Scientist: The target is the putative ribosomal N-acetyltransferase YdaF from Martelella: MAFQIPDLAVTESDRLSFSVFAPQDAPRLAGLHSDPEGERYLFRDGMVWSEAYAASEIAKWRQTFAERGYSKFKLTRKSDGAFLGRAGFGFDETYGVAELGYTIARAEWGKGYATEAAARLARWFFEEDLDDRFIAFAVPENAASVAVPRKIGMREIAPLTVKGIVCASFEMGVERG

The starting antibody Fv, numbered sequentially along each chain, is: VH: QVQLQQPGTDLVKPGASVKLSCKASGYDKTIRQAHWVKQRPGQGLEWIGNIFAYLGITNQNEKFKNKATLTVDKSSSTAYMHLSSLTSEDSAVYYCAIRRKSVLYWGQGTTLTVSS VL: DIVMTQSQKFMSTSVGDRVSVTCKASQNVYRNLAWYQQKPGQSPKALIYSATNRASGVPDRFTGSGSGTDFTLTISDVQSEDLTEYFCEQRFSASTTFGGGTKLEIK

Predicted complex (target, then binder):
Amino acid sequence: MAFQIPDLAVTESDRLSFSVFAPQDAPRLAGLHSDPEGERYLFRDGMVWSEAYAASEIAKWRQTFAERGYSKFKLTRKSDGAFLGRAGFGFDETYGVAELGYTIARAEWGKGYATEAAARLARWFFEEDLDDRFIAFAVPENAASVAVPRKIGMREIAPLTVKGIVCASFEMGVERG
Amino acid sequence: QVQLQQPGTDLVKPGASVKLSCKASGYDKTIRQAHWVKQRPGQGLEWIGNIFAYLGITNQNEKFKNKATLTVDKSSSTAYMHLSSLTSEDSAVYYCAIRRKSVLYWGQGTTLTVSS
Amino acid sequence: DIVMTQSQKFMSTSVGDRVSVTCKASQNVYRNLAWYQQKPGQSPKALIYSATNRASGVPDRFTGSGSGTDFTLTISDVQSEDLTEYFCEQRFSASTTFGGGTKLEIK
Repeated sequence: MAFQIPDLAVTESDRLSFSVFAPQDAPRLAGLHSDPEGERYLFRDGMVWSEAYAASEIAKWRQTFAERGYSKFKLTRKSDGAFLGRAGFGFDETYGVAELGYTIARAEWGKGYATEAAARLARWFFEEDLDDRFIAFAVPENAASVAVPRKIGMREIAPLTVKGIVCASFEMGVERG
Repeated sequence: QVQLQQPGTDLVKPGASVKLSCKASGYDKTIRQAHWVKQRPGQGLEWIGNIFAYLGITNQNEKFKNKATLTVDKSSSTAYMHLSSLTSEDSAVYYCAIRRKSVLYWGQGTTLTVSS
Repeated sequence: DIVMTQSQKFMSTSVGDRVSVTCKASQNVYRNLAWYQQKPGQSPKALIYSATNRASGVPDRFTGSGSGTDFTLTISDVQSEDLTEYFCEQRFSASTTFGGGTKLEIK
């Protein structure tokens, strides 16, 4: 049975719309990850994404959405429809938990989009009852990425090892009543 | 606190179909993720499937993929399960449950009897 | 499918005792494990989620422990109302599965 994922916003913030990547988005996702300097601080050690790799990641993210109700979402600016990057959750099989991640197009850095996206997604995750907690991690040398979890109020936890890298690590949980 | 209302019993004939309902009420009655579980007399719990009400995405136990169809009507806060081609093996209690904070909150169940 | 095994279908205990109900997963489910109580003629009620967290309104005598493949529900100071059936549930996979159940009976 083939499942259908409508091309509609899953949620939104003041400036951003969040939707599930479609297979035809592979070129724009590869474009987002085409800057080796931007990729330097990600877990592919500066390696850029091919369209084929982007397509395979989109397929995985669509599967995660069908199975778990969350995904790495396509970010669109509401004012002009511009593609700004991606943000959302994946299932981390090493730690068995949802993991928040974000990548903003380099031309759009310094405008608070990563923090806005992360803050909205953190609220959305618990509003939709998707799980009782999630984690985030960032390469310590990436100060901007480390700052985002702190800005949205995630609790710093002991560093986790991700793909051989010891990362600054954070957790947010649902309030226990 | 959410409350799930299911009809207590339903009696149907072999070969027929039935649409079981599960209506949420109370303080936060929004259905976001609904589950259905079968329990035959004296037996354990058997997961049938779930539905994420946003966009209607379903996951089903393979055993039930040609037996059960899950839907949610968001405007009435009601989850539905359609069971087809009923046989006596479909006689059971059918629970709906919604997941909140990683916990299932269960309805009281509908006792379905399939009999001539 | 992930098989959840509760090796003892019945366990005998007395009011005031400490009893432990076990659940074993066929593969690593991390902390994606819940416990439910079901009294005769009633629907299941949540006790524990995420392996160790008590659900709202659940008495302190119920404690969950474990991770990975081996999980335990411990009832300290057993009360007469606790002499009923307990199920574990894994929610790691999309195809959620339940253990076969363990019924606590008076010794």

Colleague: All structures and outcomes here are model predictions, untested by experiment.

Scientist: What does R to G at light-chain position 91 do? This CDR-L3 arginine forms a salt bridge with target D131.

Colleague: It is predicted to be severely damaging. The model finds no reliable binding arrangement, suggesting that the charge pair is an anchor, though glycine may also loosen the loop.

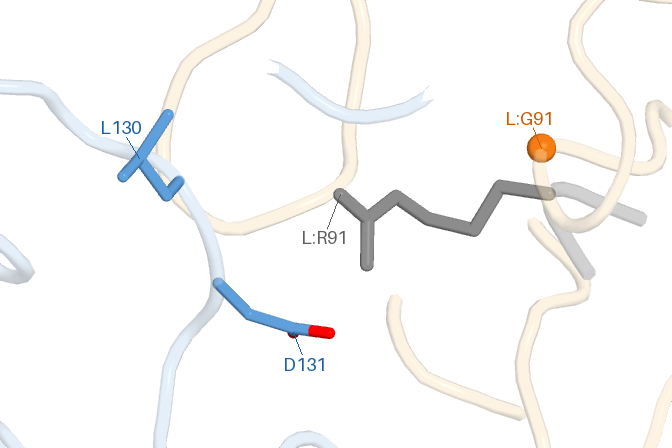
R to G at light-chain position 91 beside target L130 and D131, with the old side chain gray, the new orange and target residues blue. Dashes in these pictures mark polar contacts in a single prediction; some don't hold up in repeat predictions, and the text doesn't count them.

Scientist: And S to N at light-chain position 50, in CDR-L2? The serine hydrogen-bonds to target D132.

Colleague: Predicted binding is much weaker. Asparagine keeps that bond, but heavy-chain S102 loses its bonds to target D131 and D132, and light-chain N32 its bond to target G96. The larger side chain probably disturbs this polar network.

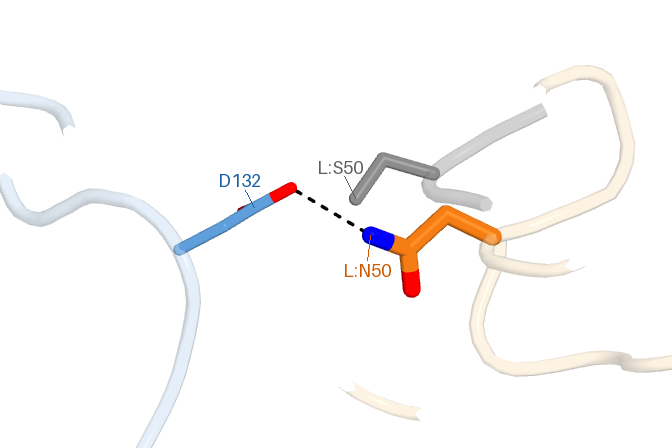
S to N at light-chain position 50, with target D132.

Scientist: Take R to K at heavy-chain position 32 with F to L at light-chain position 92. The arginine contacts target E127 and E128; the phenylalanine rests against target F91, its backbone bonding to target R68.

Colleague: This mutant outperforms in silico and becomes the template. Lysine forms a salt bridge with target E128, leucine preserves the phenylalanine's contacts, and light-chain A94 gains a backbone bond to target E67. The charge pairing may help, but neither substitution is tested alone.

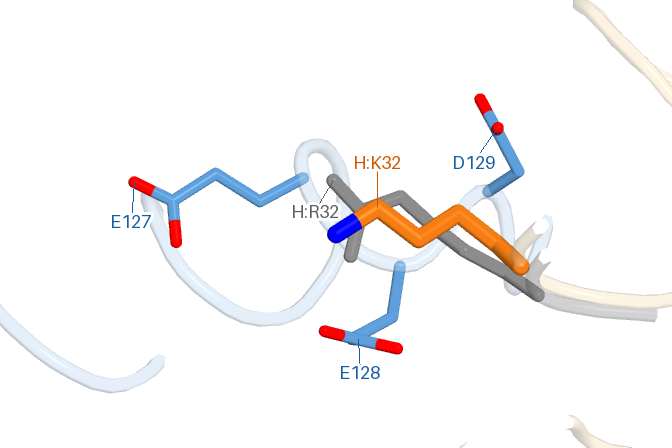
R to K at heavy-chain position 32, with target E127, E128 and D129.

Scientist: What about L to I at heavy-chain position 55 with Y to N at light-chain position 49? The leucine touches target P6 and F65, the framework tyrosine target D132.

Colleague: The pair is predicted to be tolerated, without gain, so the template stays. Isoleucine keeps only target F65, while asparagine hydrogen-bonds to target D132. Small losses and gains may cancel.

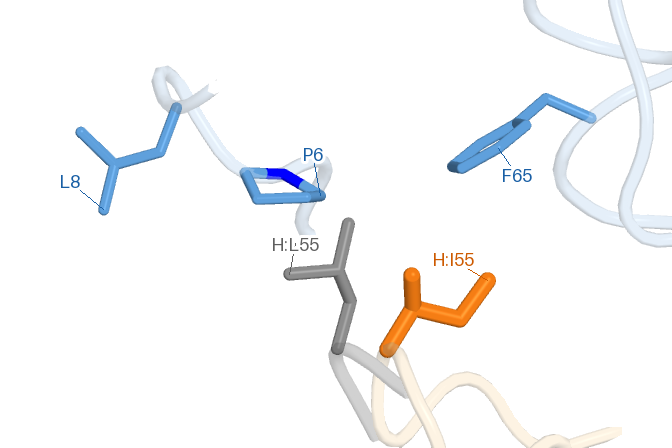
L to I at heavy-chain position 55, with target P6, L8 and F65.

Scientist: Suppose we take L to E at light-chain position 92, where leucine lies against target F91 and bonds through its backbone to target R68.

Colleague: That mutant is far less likely to bind, by the model, which cannot place it with confidence. Burying a charge against an aromatic ring is probably costly.

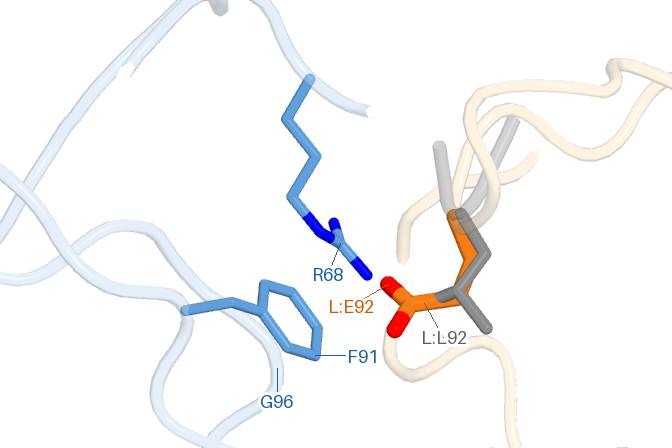
L to E at light-chain position 92, overlaid on the template's pose, with target R68, F91 and G96.

Scientist: In heavy-chain CDR-H2, consider L to G at position 55 with I to R at position 57. Both residues touch target F65; the leucine also reaches target P6, the isoleucine target A66.

Colleague: Together they underperform badly in silico, with no dependable docked structure. Stripping one side chain and charging the other plausibly ruins a hydrophobic patch, though their shares are unknown.

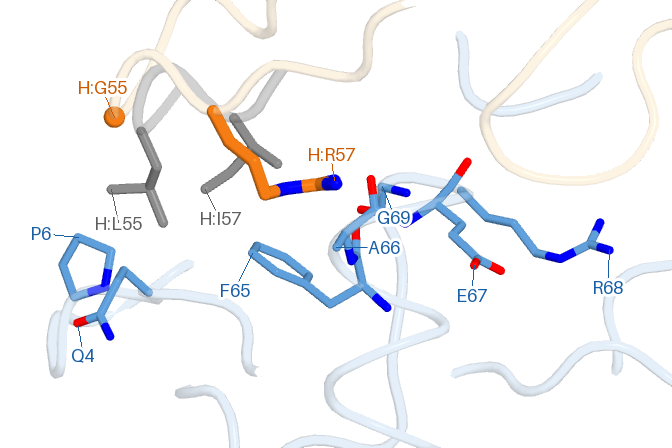
L to G at heavy-chain position 55 and I to R at 57, overlaid on the template's pose, with target P6, F65 and A66.

Scientist: How does N to Y at light-chain position 32 fare? This CDR-L1 asparagine hydrogen-bonds to the backbone of target G96.

Colleague: Predicted binding is stronger, and we have a new template. Tyrosine retains that bond, packs against target F91, G96 and D131, and hydrogen-bonds to D131. A ring with a polar tip seems to suit this partly aromatic, partly acidic spot.

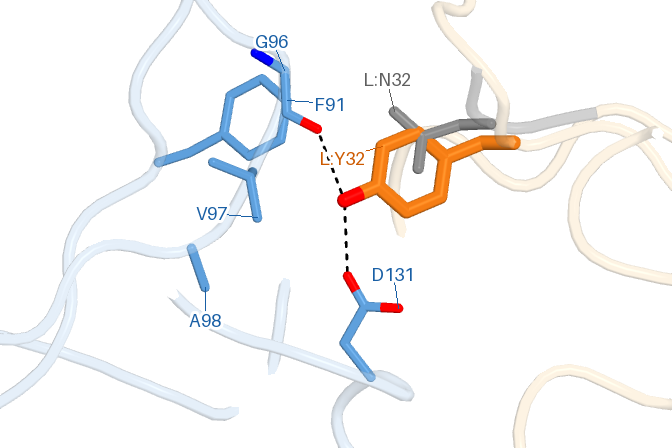
N to Y at light-chain position 32, with target F91, G96 and D131.

Scientist: And K to L at heavy-chain position 101, in CDR-H3? The lysine leans on target V174.

Colleague: It makes little difference in silico and is not adopted. Leucine adds contacts with target D129 and R176, perhaps offset because heavy-chain K32 loses its salt bridge and light-chain N53 its bond to target R176.

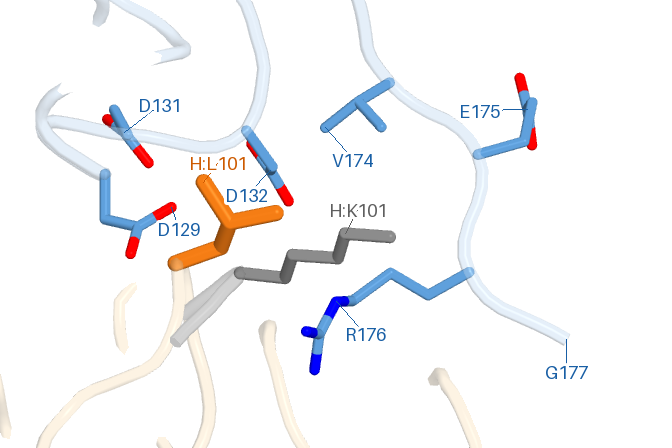
K to L at heavy-chain position 101, with target D129, V174 and R176.

Scientist: What happens with Y to D at light-chain position 30? The tyrosine covers target F91, E93, Y95 and G96 and bonds to E93's backbone.

Colleague: The model rates binding much less likely. Aspartate only grazes target G96, and light-chain A94's backbone bond disappears. A short acid presumably cannot replace the ring's broad surface, especially near target E93.

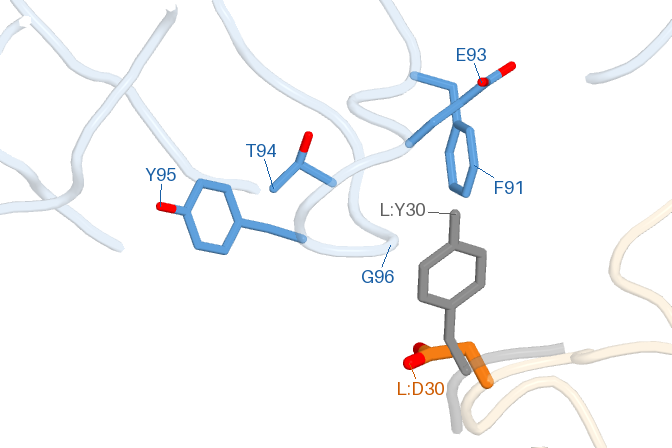
Y to D at light-chain position 30, with target F91, E93, Y95 and G96.

Scientist: Consider A to L at light-chain position 94, whose backbone bonds to that of target E67.

Colleague: The substitution is predicted to be damaging. Leucine touches target E67 and R68, but the backbone bond goes, as does light-chain S93's contact with target R68. Extra bulk may push the loop out of place.

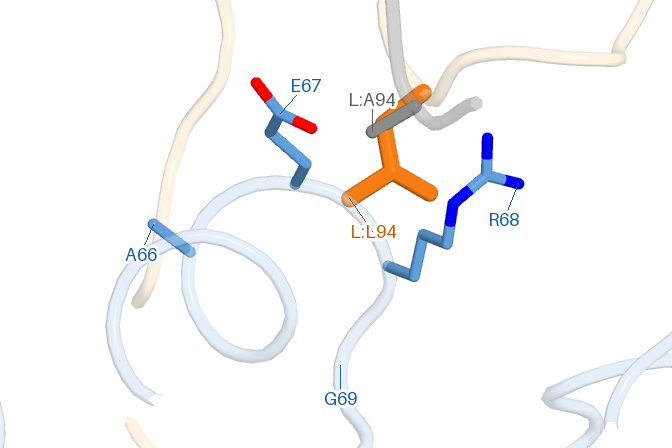
A to L at light-chain position 94, with target E67 and R68.

Scientist: What about combining heavy-chain Y to N at position 54, T to V at position 58 and K to L at position 101? The tyrosine touches target V10 and bonds to the backbone of target A9 and V10. The threonine has no lasting contact, and the lysine meets target V174.

Colleague: The combination is predicted to be advantageous and becomes the template. Asparagine keeps the bond to target V10, valine makes no stable contact, leucine touches target D129 and V174, and heavy-chain I57 now reaches target I5. The leucine alone was neutral, and these contacts don't establish where the gain comes from.

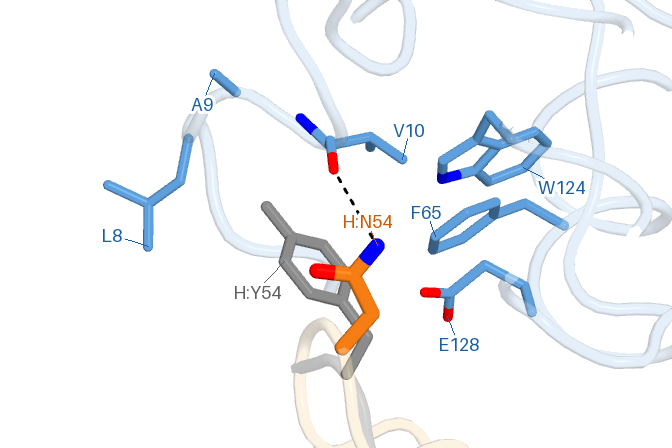
Y to N at heavy-chain position 54, with target A9, V10 and F65.

Scientist: Now R to G at heavy-chain position 100 with Y to W at light-chain position 32? The arginine pairs with target D129; the tyrosine touches target F91 and bonds to target G96 and D131.

Colleague: Predicted binding is far weaker. The antibody shifts, glycine merely brushes target R176, and tryptophan contacts target Y95, G96 and R133, abandoning D131. Heavy-chain K32 also loses target E128. Losing hold of these acids is a likely cause, but either substitution could be responsible.

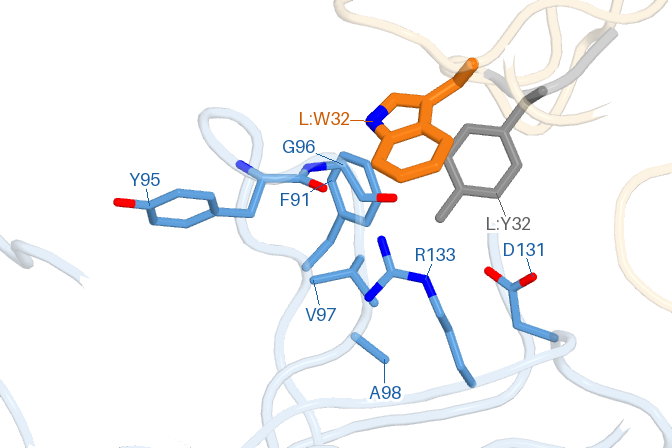
Y to W at light-chain position 32, with target Y95, G96, D131 and R133.

Scientist: Take F to W at heavy-chain position 52 with L to W at light-chain position 92. The phenylalanine lies along target E67, R68 and G69, and the leucine meets target F91 and R68.

Colleague: This mutant underperforms the template in silico. Heavy-chain W52 gains target A66 and L130 but loses E67, and light-chain W92 adds packing against target R68. Meanwhile heavy-chain Q33 and S102 lose their bonds to target D129 and D132, respectively. The larger rings may displace their neighbours.

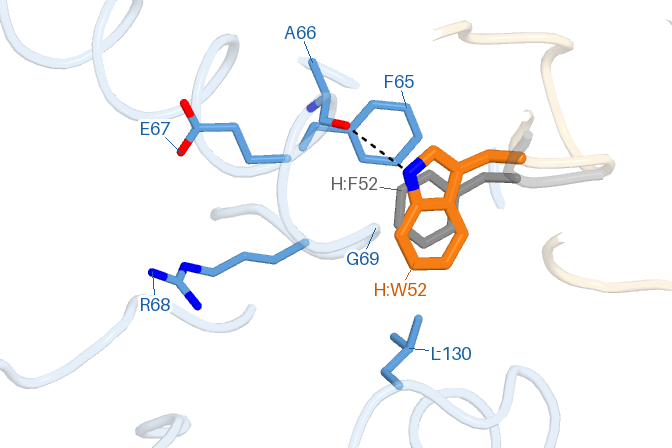
F to W at heavy-chain position 52, with target A66, E67, R68, G69 and L130.

Scientist: And L to S at heavy-chain position 55 with R to S at light-chain position 91? The leucine touches target P6, L8 and F65, and the arginine pairs with target D131.

Colleague: Binding is less likely, by the model. The heavy-chain serine retains only target F65, and the light-chain serine has no persistent partner. Polar bonds elsewhere rearrange, apparently without making up for the lost packing and salt bridge.

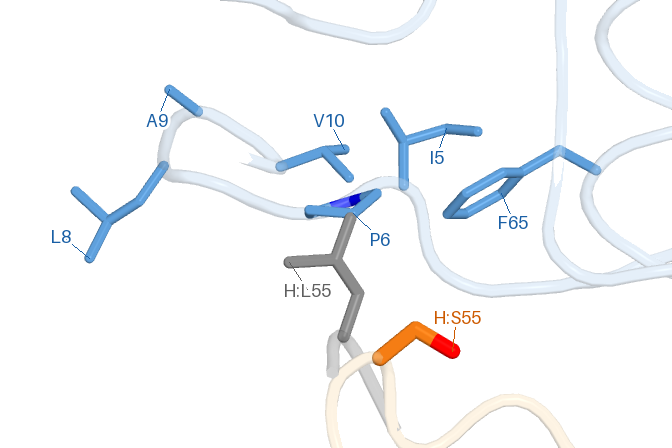
L to S at heavy-chain position 55, with target P6, L8 and F65.

Scientist: Which design is best overall?

Colleague: The template carrying heavy-chain K32, N54, V58 and L101 with light-chain Y32 and L92. Its predicted binding is far stronger than the starting design's: VH: QVQLQQPGTDLVKPGASVKLSCKASGYDKTIKQAHWVKQRPGQGLEWIGNIFANLGIVNQNEKFKNKATLTVDKSSSTAYMHLSSLTSEDSAVYYCAIRRLSVLYWGQGTTLTVSS VL: DIVMTQSQKFMSTSVGDRVSVTCKASQNVYRYLAWYQQKPGQSPKALIYSATNRASGVPDRFTGSGSGTDFTLTISDVQSEDLTEYFCEQRLSASTTFGGGTKLEIK

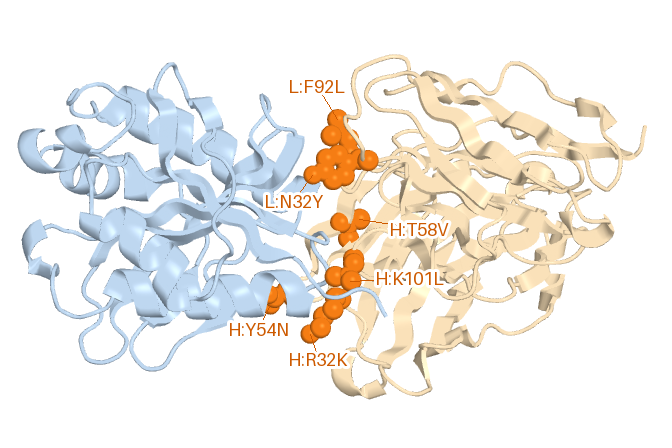
The final complex, with the target pale blue, the binder pale orange and side chains differing from the start as orange spheres.

Scientist: So what does this target want from a binder?

Colleague: The predictions favor positive charges facing its acidic stretch, most clearly light-chain R91 against target D131. Heavy-chain K32 and R100 pair with target E128 and D129, though neither is tested alone. Around target F91 and G96, they favor tyrosines at light-chain positions 30 and 32 and a medium-sized hydrophobic residue at 92. Around target F65, aliphatic side chains at heavy-chain positions 55 and 57 appear preferable.

Light-chain S50 and A94 seem best kept small, preserving nearby hydrogen bonds. The predictions disfavor acids at light-chain positions 30 and 92, shrinking the anchoring side chains to glycine or serine, and the tryptophan combinations tried here. Added contacts often bring no predicted benefit when established bonds are lost elsewhere.